Scientist: The target is a condensin-like protein: MIIELDTSLLEIIDNISINQLVFLSLVLDKNQKSHQGITPLIRLVSDSEIQDLIDRNLIQKKDDSKKLMYKPTKELVDKLTPKDILFEQFYTLYPIMVSRPDGTKGFLRSNVKKCRDYYNKLVKGNPDLHNRIITALNFELSDKAMTGKLGYMKTMWKWLTSHEWELIEEQMNINQLETTMLYGTKLR

The starting minibinder is: DEVYIFEEKKKNGDYKYHLNFRLKDKNGDNYLYQATKKYKKEKTLEDLLKIREKKFKKYKKEIKKLQ

Predicted starting complex, target first:
């Protein structure tokens, strides 16, 4: 049997043993191997080492599970997600500026500190909302490019505070049924 | 990088072309550029691709200078 160990856990979680690293890696791995290959490894992890992970709020028992049936806590999942990474993904995707045919230019990434604070509060405890926002923004950028409406992109602050992704999600459903494109060329 | 070209036939018989660019710099940051061209005769795709390439090079130079 081969298992994958994520040694970054040693940097994120203070003072864990090698046995605890193995146990956490198995708890986090959704594609676990057969019981025959896993059982000898789990036996090497002492009850006190497991209890320490429970006491640190890194793992929890499933409702009807035995000692060997654990899942990660929200706290552990949050520790494995770098701070501000979700906003950085959104920020990088959001256009810096638009240059319009009449020669006007608009800087779209204004109010960065306000946007970061708003975004972090918005998606805190709701990682699915982050994925929805990224999907909607990608759709809008492609749709506006394909319809010649890039100049109508809102500033990042206005986009976030108006909850623009909700309006775009309505458009995504309608456009799947009625979308027409005249010309389109992608460049690599 | 993405470039899209749209043809708009005006009521007076003129043809207006919209070129929309979504260009990335070396860091992956996005820049949006729009250009329009208006002609009395319909342009071939080959002519439009030449205009696209000229604009693409111009905008990529501008993005590099902003680095």

Where do they meet?

Colleague: The structures are computed, so every contact and binding effect is a prediction rather than a measurement. The binder's third strand pairs with the target backbone from Ile96 to Ser99 and sets side chains against target Pro95, Val98 and Leu150. Its first strand reaches target Ala145, Met146 and Thr185, while its helix covers target Leu187.

Scientist: What does E7F do in the first strand?

Colleague: It ranks worse than the start. Binder Glu7 only grazes target Leu182, yet with phenylalanine the complex has no reliable arrangement. So faint a contact doesn't explain the loss.

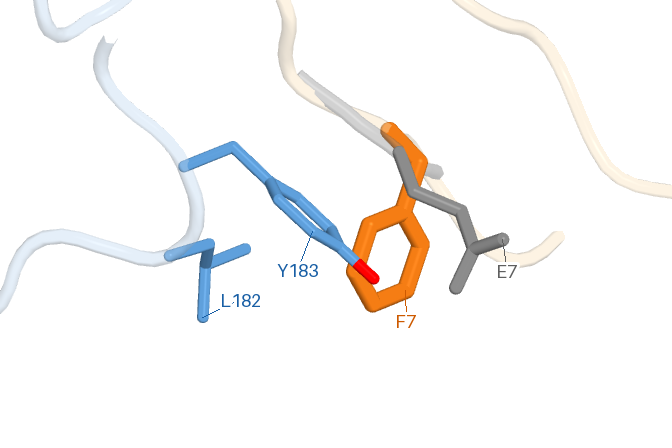
E7F overlaid on the earlier pose near target Leu182 and Tyr183, with the old side chain gray, the new one orange and target residues blue. These views use one predicted model apiece and draw its polar contacts as dashes; the text follows the consensus of the predictions, so the two can differ.

Scientist: And Q34F, in the third strand?

Colleague: That also ranks worse. Binder Gln34 pairs backbones with target Ser99, rests on Pro101 and Leu150, and hydrogen-bonds to the backbone of Gly148 and Gly151. A phenyl ring cannot form hydrogen bonds like an amide, which may be why the placement becomes uncertain.

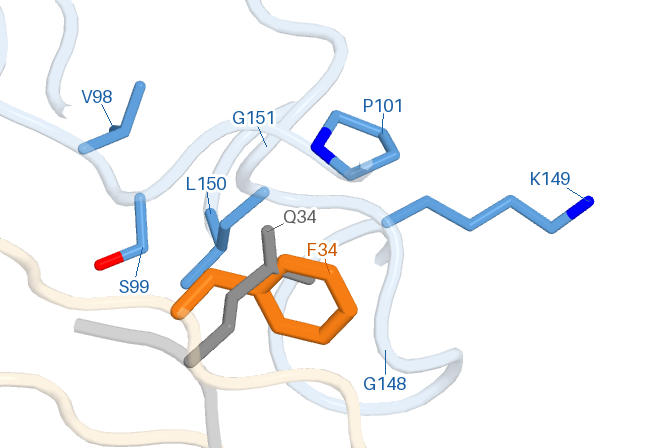
Q34F beside target Pro101, Gly148 and Gly151.

Scientist: What about D29E with Q34S?

Colleague: The pair ranks worse, with no dependable pose. Binder Asp29 lies against target Ile96 and forms a salt bridge with Arg109. Glutamate keeps the charge but adds length, while serine may be too short to reach the target glycines. Either swap could be responsible.

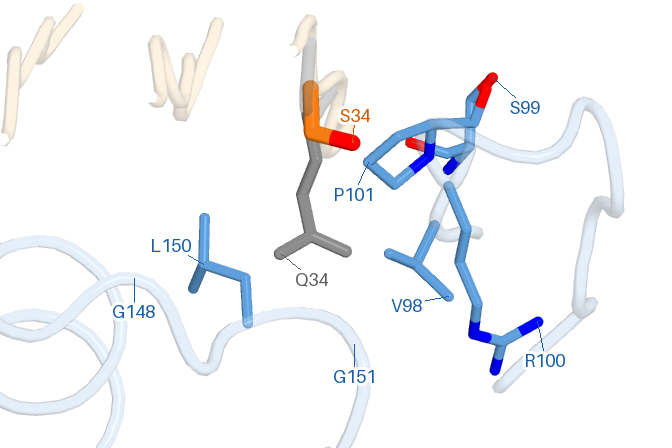
Q34S overlaid on the earlier pose near target Ser99, Gly148 and Gly151.

Scientist: How does N30D fare?

Colleague: Worse, so the start remains the best design so far. Binder Asn30 touches target Pro95, pairs with Ile96 and hydrogen-bonds to the Leu93 backbone. Aspartate has a similar shape but no side-chain donor, a plausible reason the variant cannot be placed reliably.

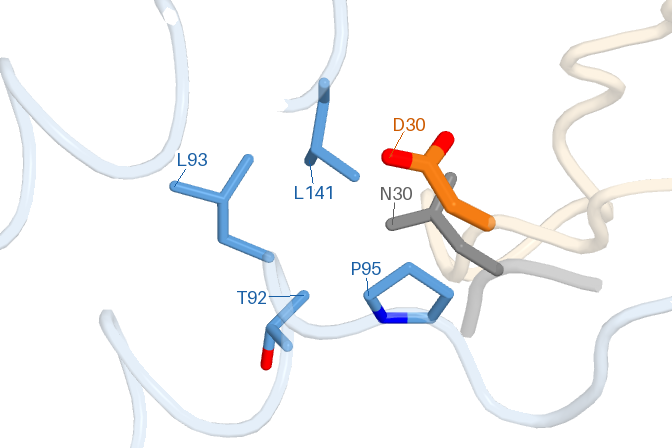
N30D beside target Leu93 and Pro95.

Scientist: Suppose a step combines E7M and R22L?

Colleague: It ranks far better, and both swaps carry forward. Binder Met7 makes no lasting target contact. In the second strand, binder Arg22 only skims target Leu93, Asn138 and Leu141, whereas Leu22 settles against Leu141. Binder Glu2 gains a hydrogen bond to target Ser142 and binder Leu32 reaches target Met153, though binder Phe6 leaves target Ala145. Leucine probably suits this nonpolar patch better than a charged arginine, but the step doesn't separate the swaps.

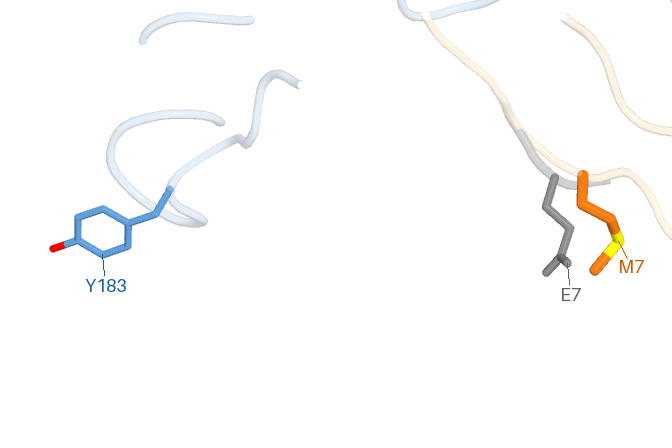
E7M near target Tyr183.

Scientist: From there, what does F21I do?

Colleague: It ranks far worse. Binder Phe21 hardly meets target Leu150, so its contacts don't explain why isoleucine leaves the docking unresolved. The ring might support the binder's own fold.

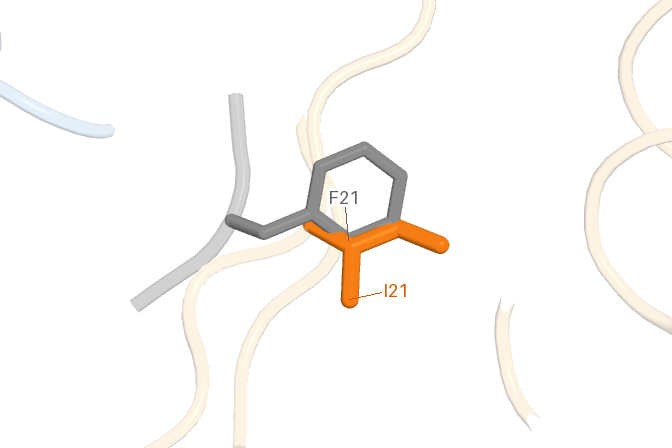
F21I overlaid on the earlier pose, with no target residue near enough to draw.

Scientist: And N20D next door?

Colleague: Far worse too, without a trustworthy pose. Binder Asn20 nestles against target Ala145 and Gly148. Neither offers a positive charge, so burying a carboxylate there is probably costly.

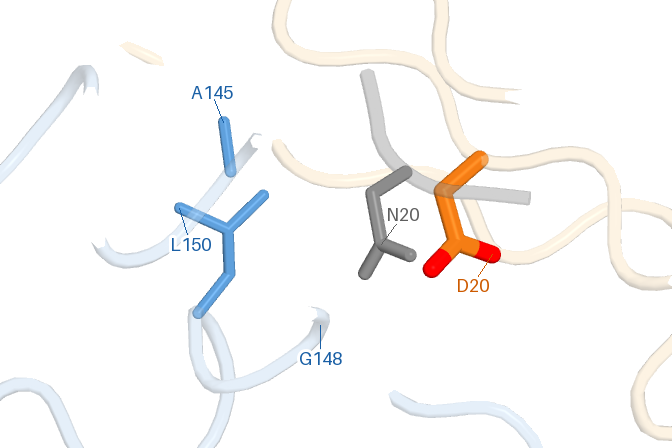
N20D overlaid on the earlier pose near target Ala145, Gly148 and Leu150.

Scientist: What happens with D29N and Q34H?

Colleague: Together they rank far worse. Binder Asn29 stays on target Ile96 and trades the Arg109 salt bridge for a hydrogen bond. Binder His34 keeps target Ser99 and Pro101 but loses Leu150 and the bonds to Gly148 and Gly151. A new salt bridge from binder Glu62 to target Lys105 apparently cannot compensate.

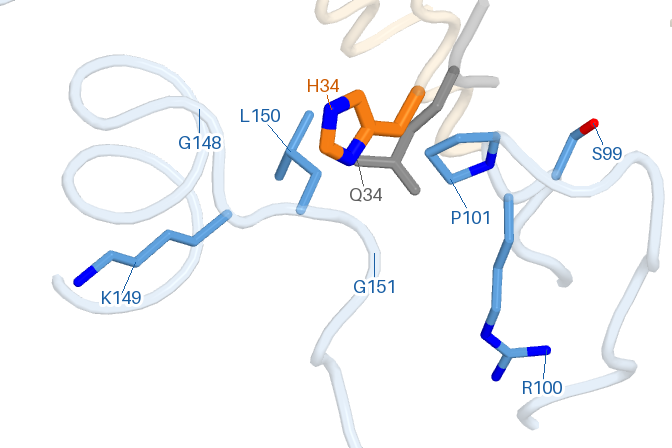
Q34H beside target Gly148, Leu150 and Gly151.

Scientist: How about Y4F with Y33A?

Colleague: They rank about level with the best design so far and aren't kept. Binder Phe4 covers target Ala145 and Met146 as tyrosine does, suggesting that the ring supplies those contacts. Binder Tyr33 leans on target Ser99, which alanine only brushes. Elsewhere, binder Asn20 gains a bond to the target Ala145 backbone, while binder Glu2 loses its bond to target Ser142.

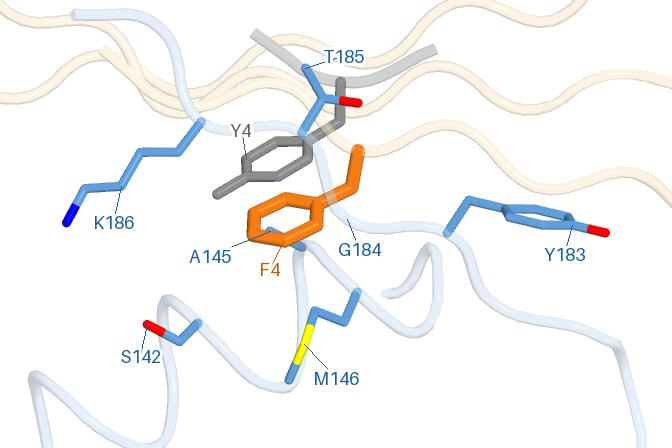
Y4F beside target Ala145 and Met146.

Scientist: And Q34W with T36I?

Colleague: This step ranks far worse and yields no convincing complex. Binder Gln34 and Thr36 both touch target Pro101. Tryptophan may crowd the loop that glutamine bonds to, though isoleucine's share of the loss is unknown.

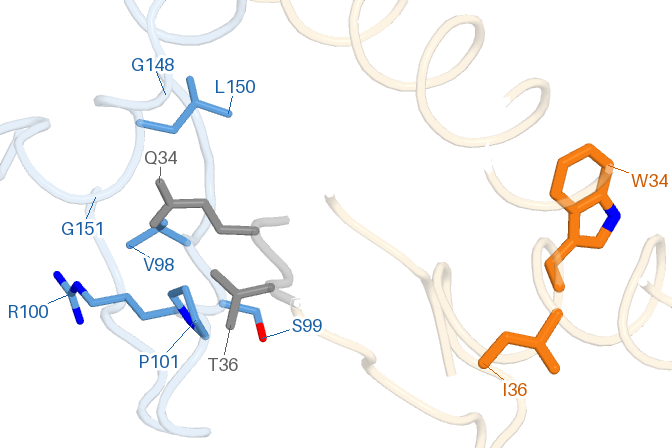
Q34W and T36I overlaid on the earlier pose near target Pro101, Gly148 and Gly151.

Scientist: What does Q34H do alone?

Colleague: It ranks far worse. Binder His34 again keeps the backbone pairing with target Ser99 while giving up Gly148, Leu150 and Gly151. Histidine therefore hurts without D29N, probably because its rigid ring cannot put donors where glutamine's amide does.

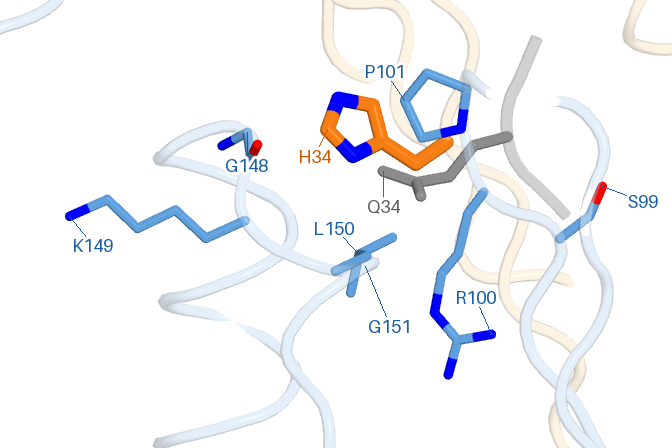
Q34H near target Ser99, Pro101, Gly148 and Gly151.

Scientist: What about Y33K?

Colleague: Lysine ranks far worse, and the binder's position becomes unclear. Losing the ring's contact with target Ser99 seems insufficient to explain that, since alanine is tolerated alongside Y4F. The added charge may be the trouble.

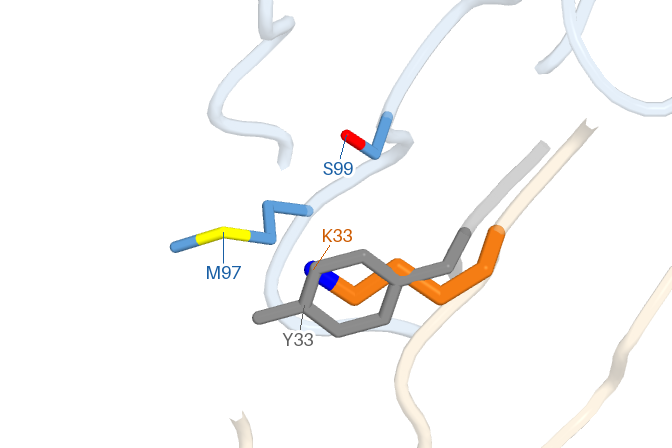
Y33K beside target Met97 and Ser99.

Scientist: And D29F together with Y31R?

Colleague: That ranks far worse, with no credible docking. Phenylalanine removes the polar partner of target Arg109, and arginine puts a charge where binder Tyr31 covers the nonpolar target Ile96 and Met97. Both look mismatched, but their effects aren't separated.

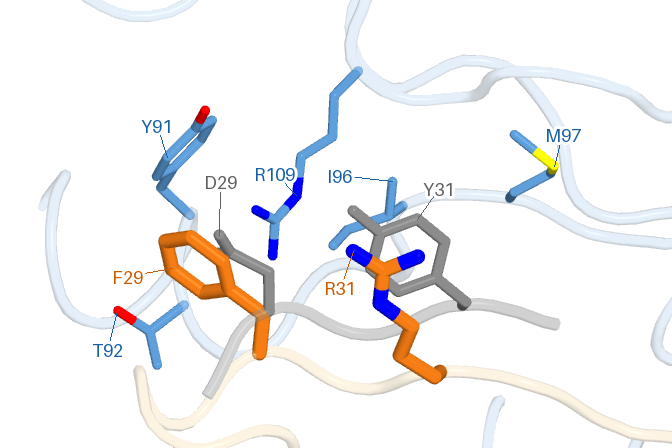
D29F and Y31R near target Ile96, Met97 and Arg109.

Scientist: What comes of M7E with D29N?

Colleague: It ranks better and becomes the best design so far. The restored binder Glu7, like methionine, has no stable target contact. Binder Asn29 keeps target Ile96 and hydrogen-bonds to Arg109 in place of the salt bridge. That bridge appears dispensable, but the contacts don't reveal which swap brings the gain.

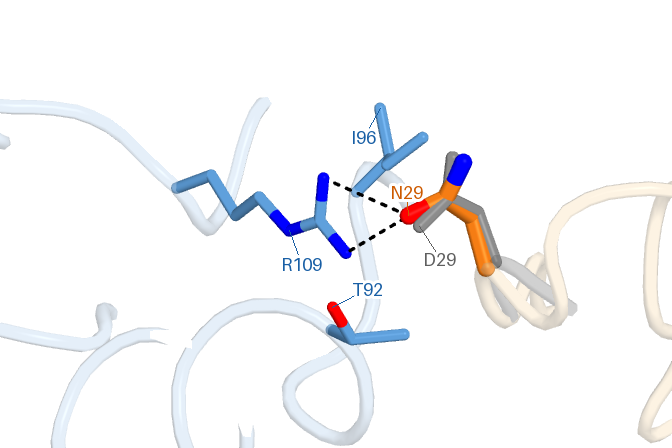
D29N beside target Ile96 and Arg109.

Scientist: How does F6L do in the first strand?

Colleague: It ranks better, so leucine stays. Both side chains touch target Thr147, but now Leu45 and Leu48 in the binder's helix also meet target Tyr183. The smaller residue may let that part of the target settle against the helix.

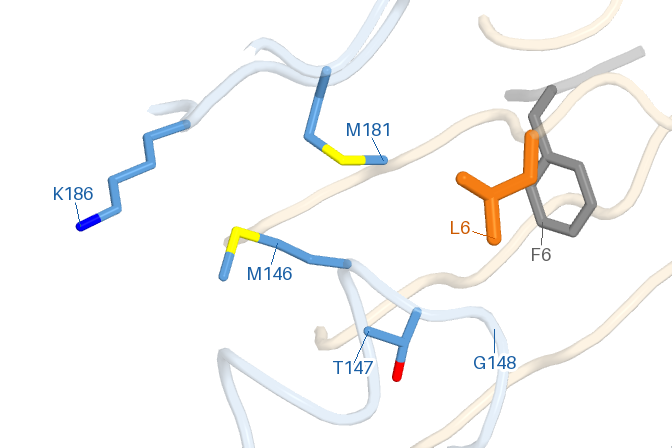
F6L near target Met146, Thr147 and Met181.

Scientist: And Y33L?

Colleague: That ranks worse. Binder Leu33 only skirts target Ser99 and Leu150, where tyrosine rests on Ser99. Binder Leu6 gains target Met146, but binder Asn20 loses target Gly148 and Leu150, so the cost may come from a shift in neighboring packing.

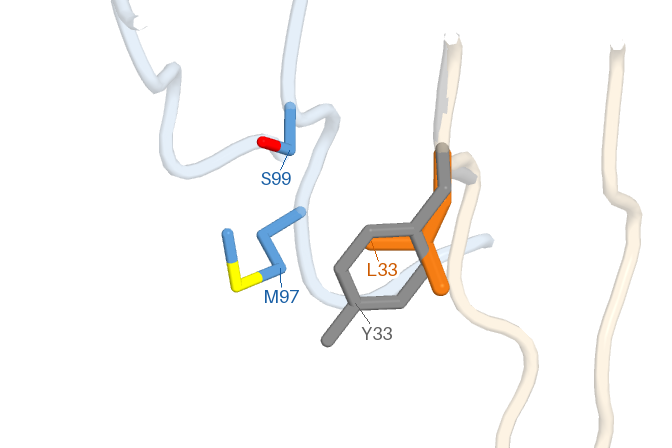
Y33L beside target Met97 and Ser99.

Scientist: What about L22I with L32Q?

Colleague: The combination ranks far worse and has no well-defined pose. Binder Leu32 sits among target Pro95, Val98, Leu150 and Met153, a hydrophobic pocket likely to disfavor an amide. Isoleucine's different branching could also disturb the fit of binder position 22 against target Leu141.

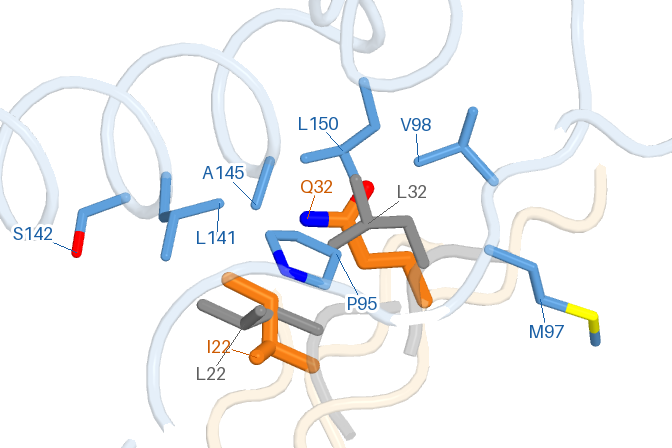
L32Q and L22I near target Pro95, Val98, Leu141 and Leu150.

Scientist: And Y33F with R52L?

Colleague: The ranking is essentially unchanged, and neither swap is kept. Binder Phe33 retains target Ser99. In the helix, binder Leu52 exchanges arginine's hydrogen bond to target Thr185 for contact with Tyr183, which now meets binder Leu49 instead of Leu45 and Leu48. Binder Glu7 also pairs backbones with target Thr180. Gains and losses may cancel.

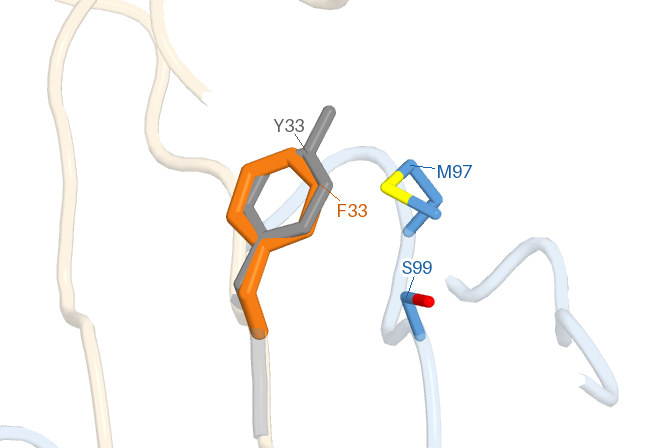
Y33F beside target Met97 and Ser99.

Scientist: Which design ranks best overall?

Colleague: The one carrying F6L, R22L and D29N, which ranks far better than the start and has a confidently predicted interface: DEVYILEEKKKNGDYKYHLNFLLKDKNGNNYLYQATKKYKKEKTLEDLLKIREKKFKKYKKEIKKLQ

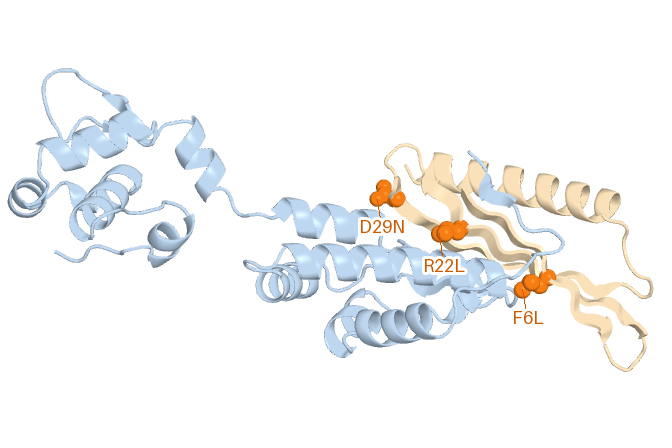
The whole final complex, with the target pale blue, the binder pale orange and side chains that differ from the start as orange spheres.

Scientist: So what does this target want from a binder?

Colleague: The predictions favor a strand paired along target Ile96 to Ser99, with binder Leu32 in the hydrophobic pocket and the amides of binder Asn30 and Gln34 bonding to target backbone. They also favor binder Tyr31 over target Ile96 and Met97, Leu22 against target Leu141, and a polar partner such as Asn29 for target Arg109, although those positions change only in paired swaps. In the binder's first strand, a ring at position 4 covers target Ala145 and Met146, and leucine is preferred to phenylalanine at 6.

On the binder, the predictions argue against aspartate at 20 or 30, lysine or leucine at 33, phenylalanine at 7, isoleucine at 21 and probably a polar residue at 32. They consistently favor keeping Gln34, whose length and amide seem matched to the target loop around Gly148.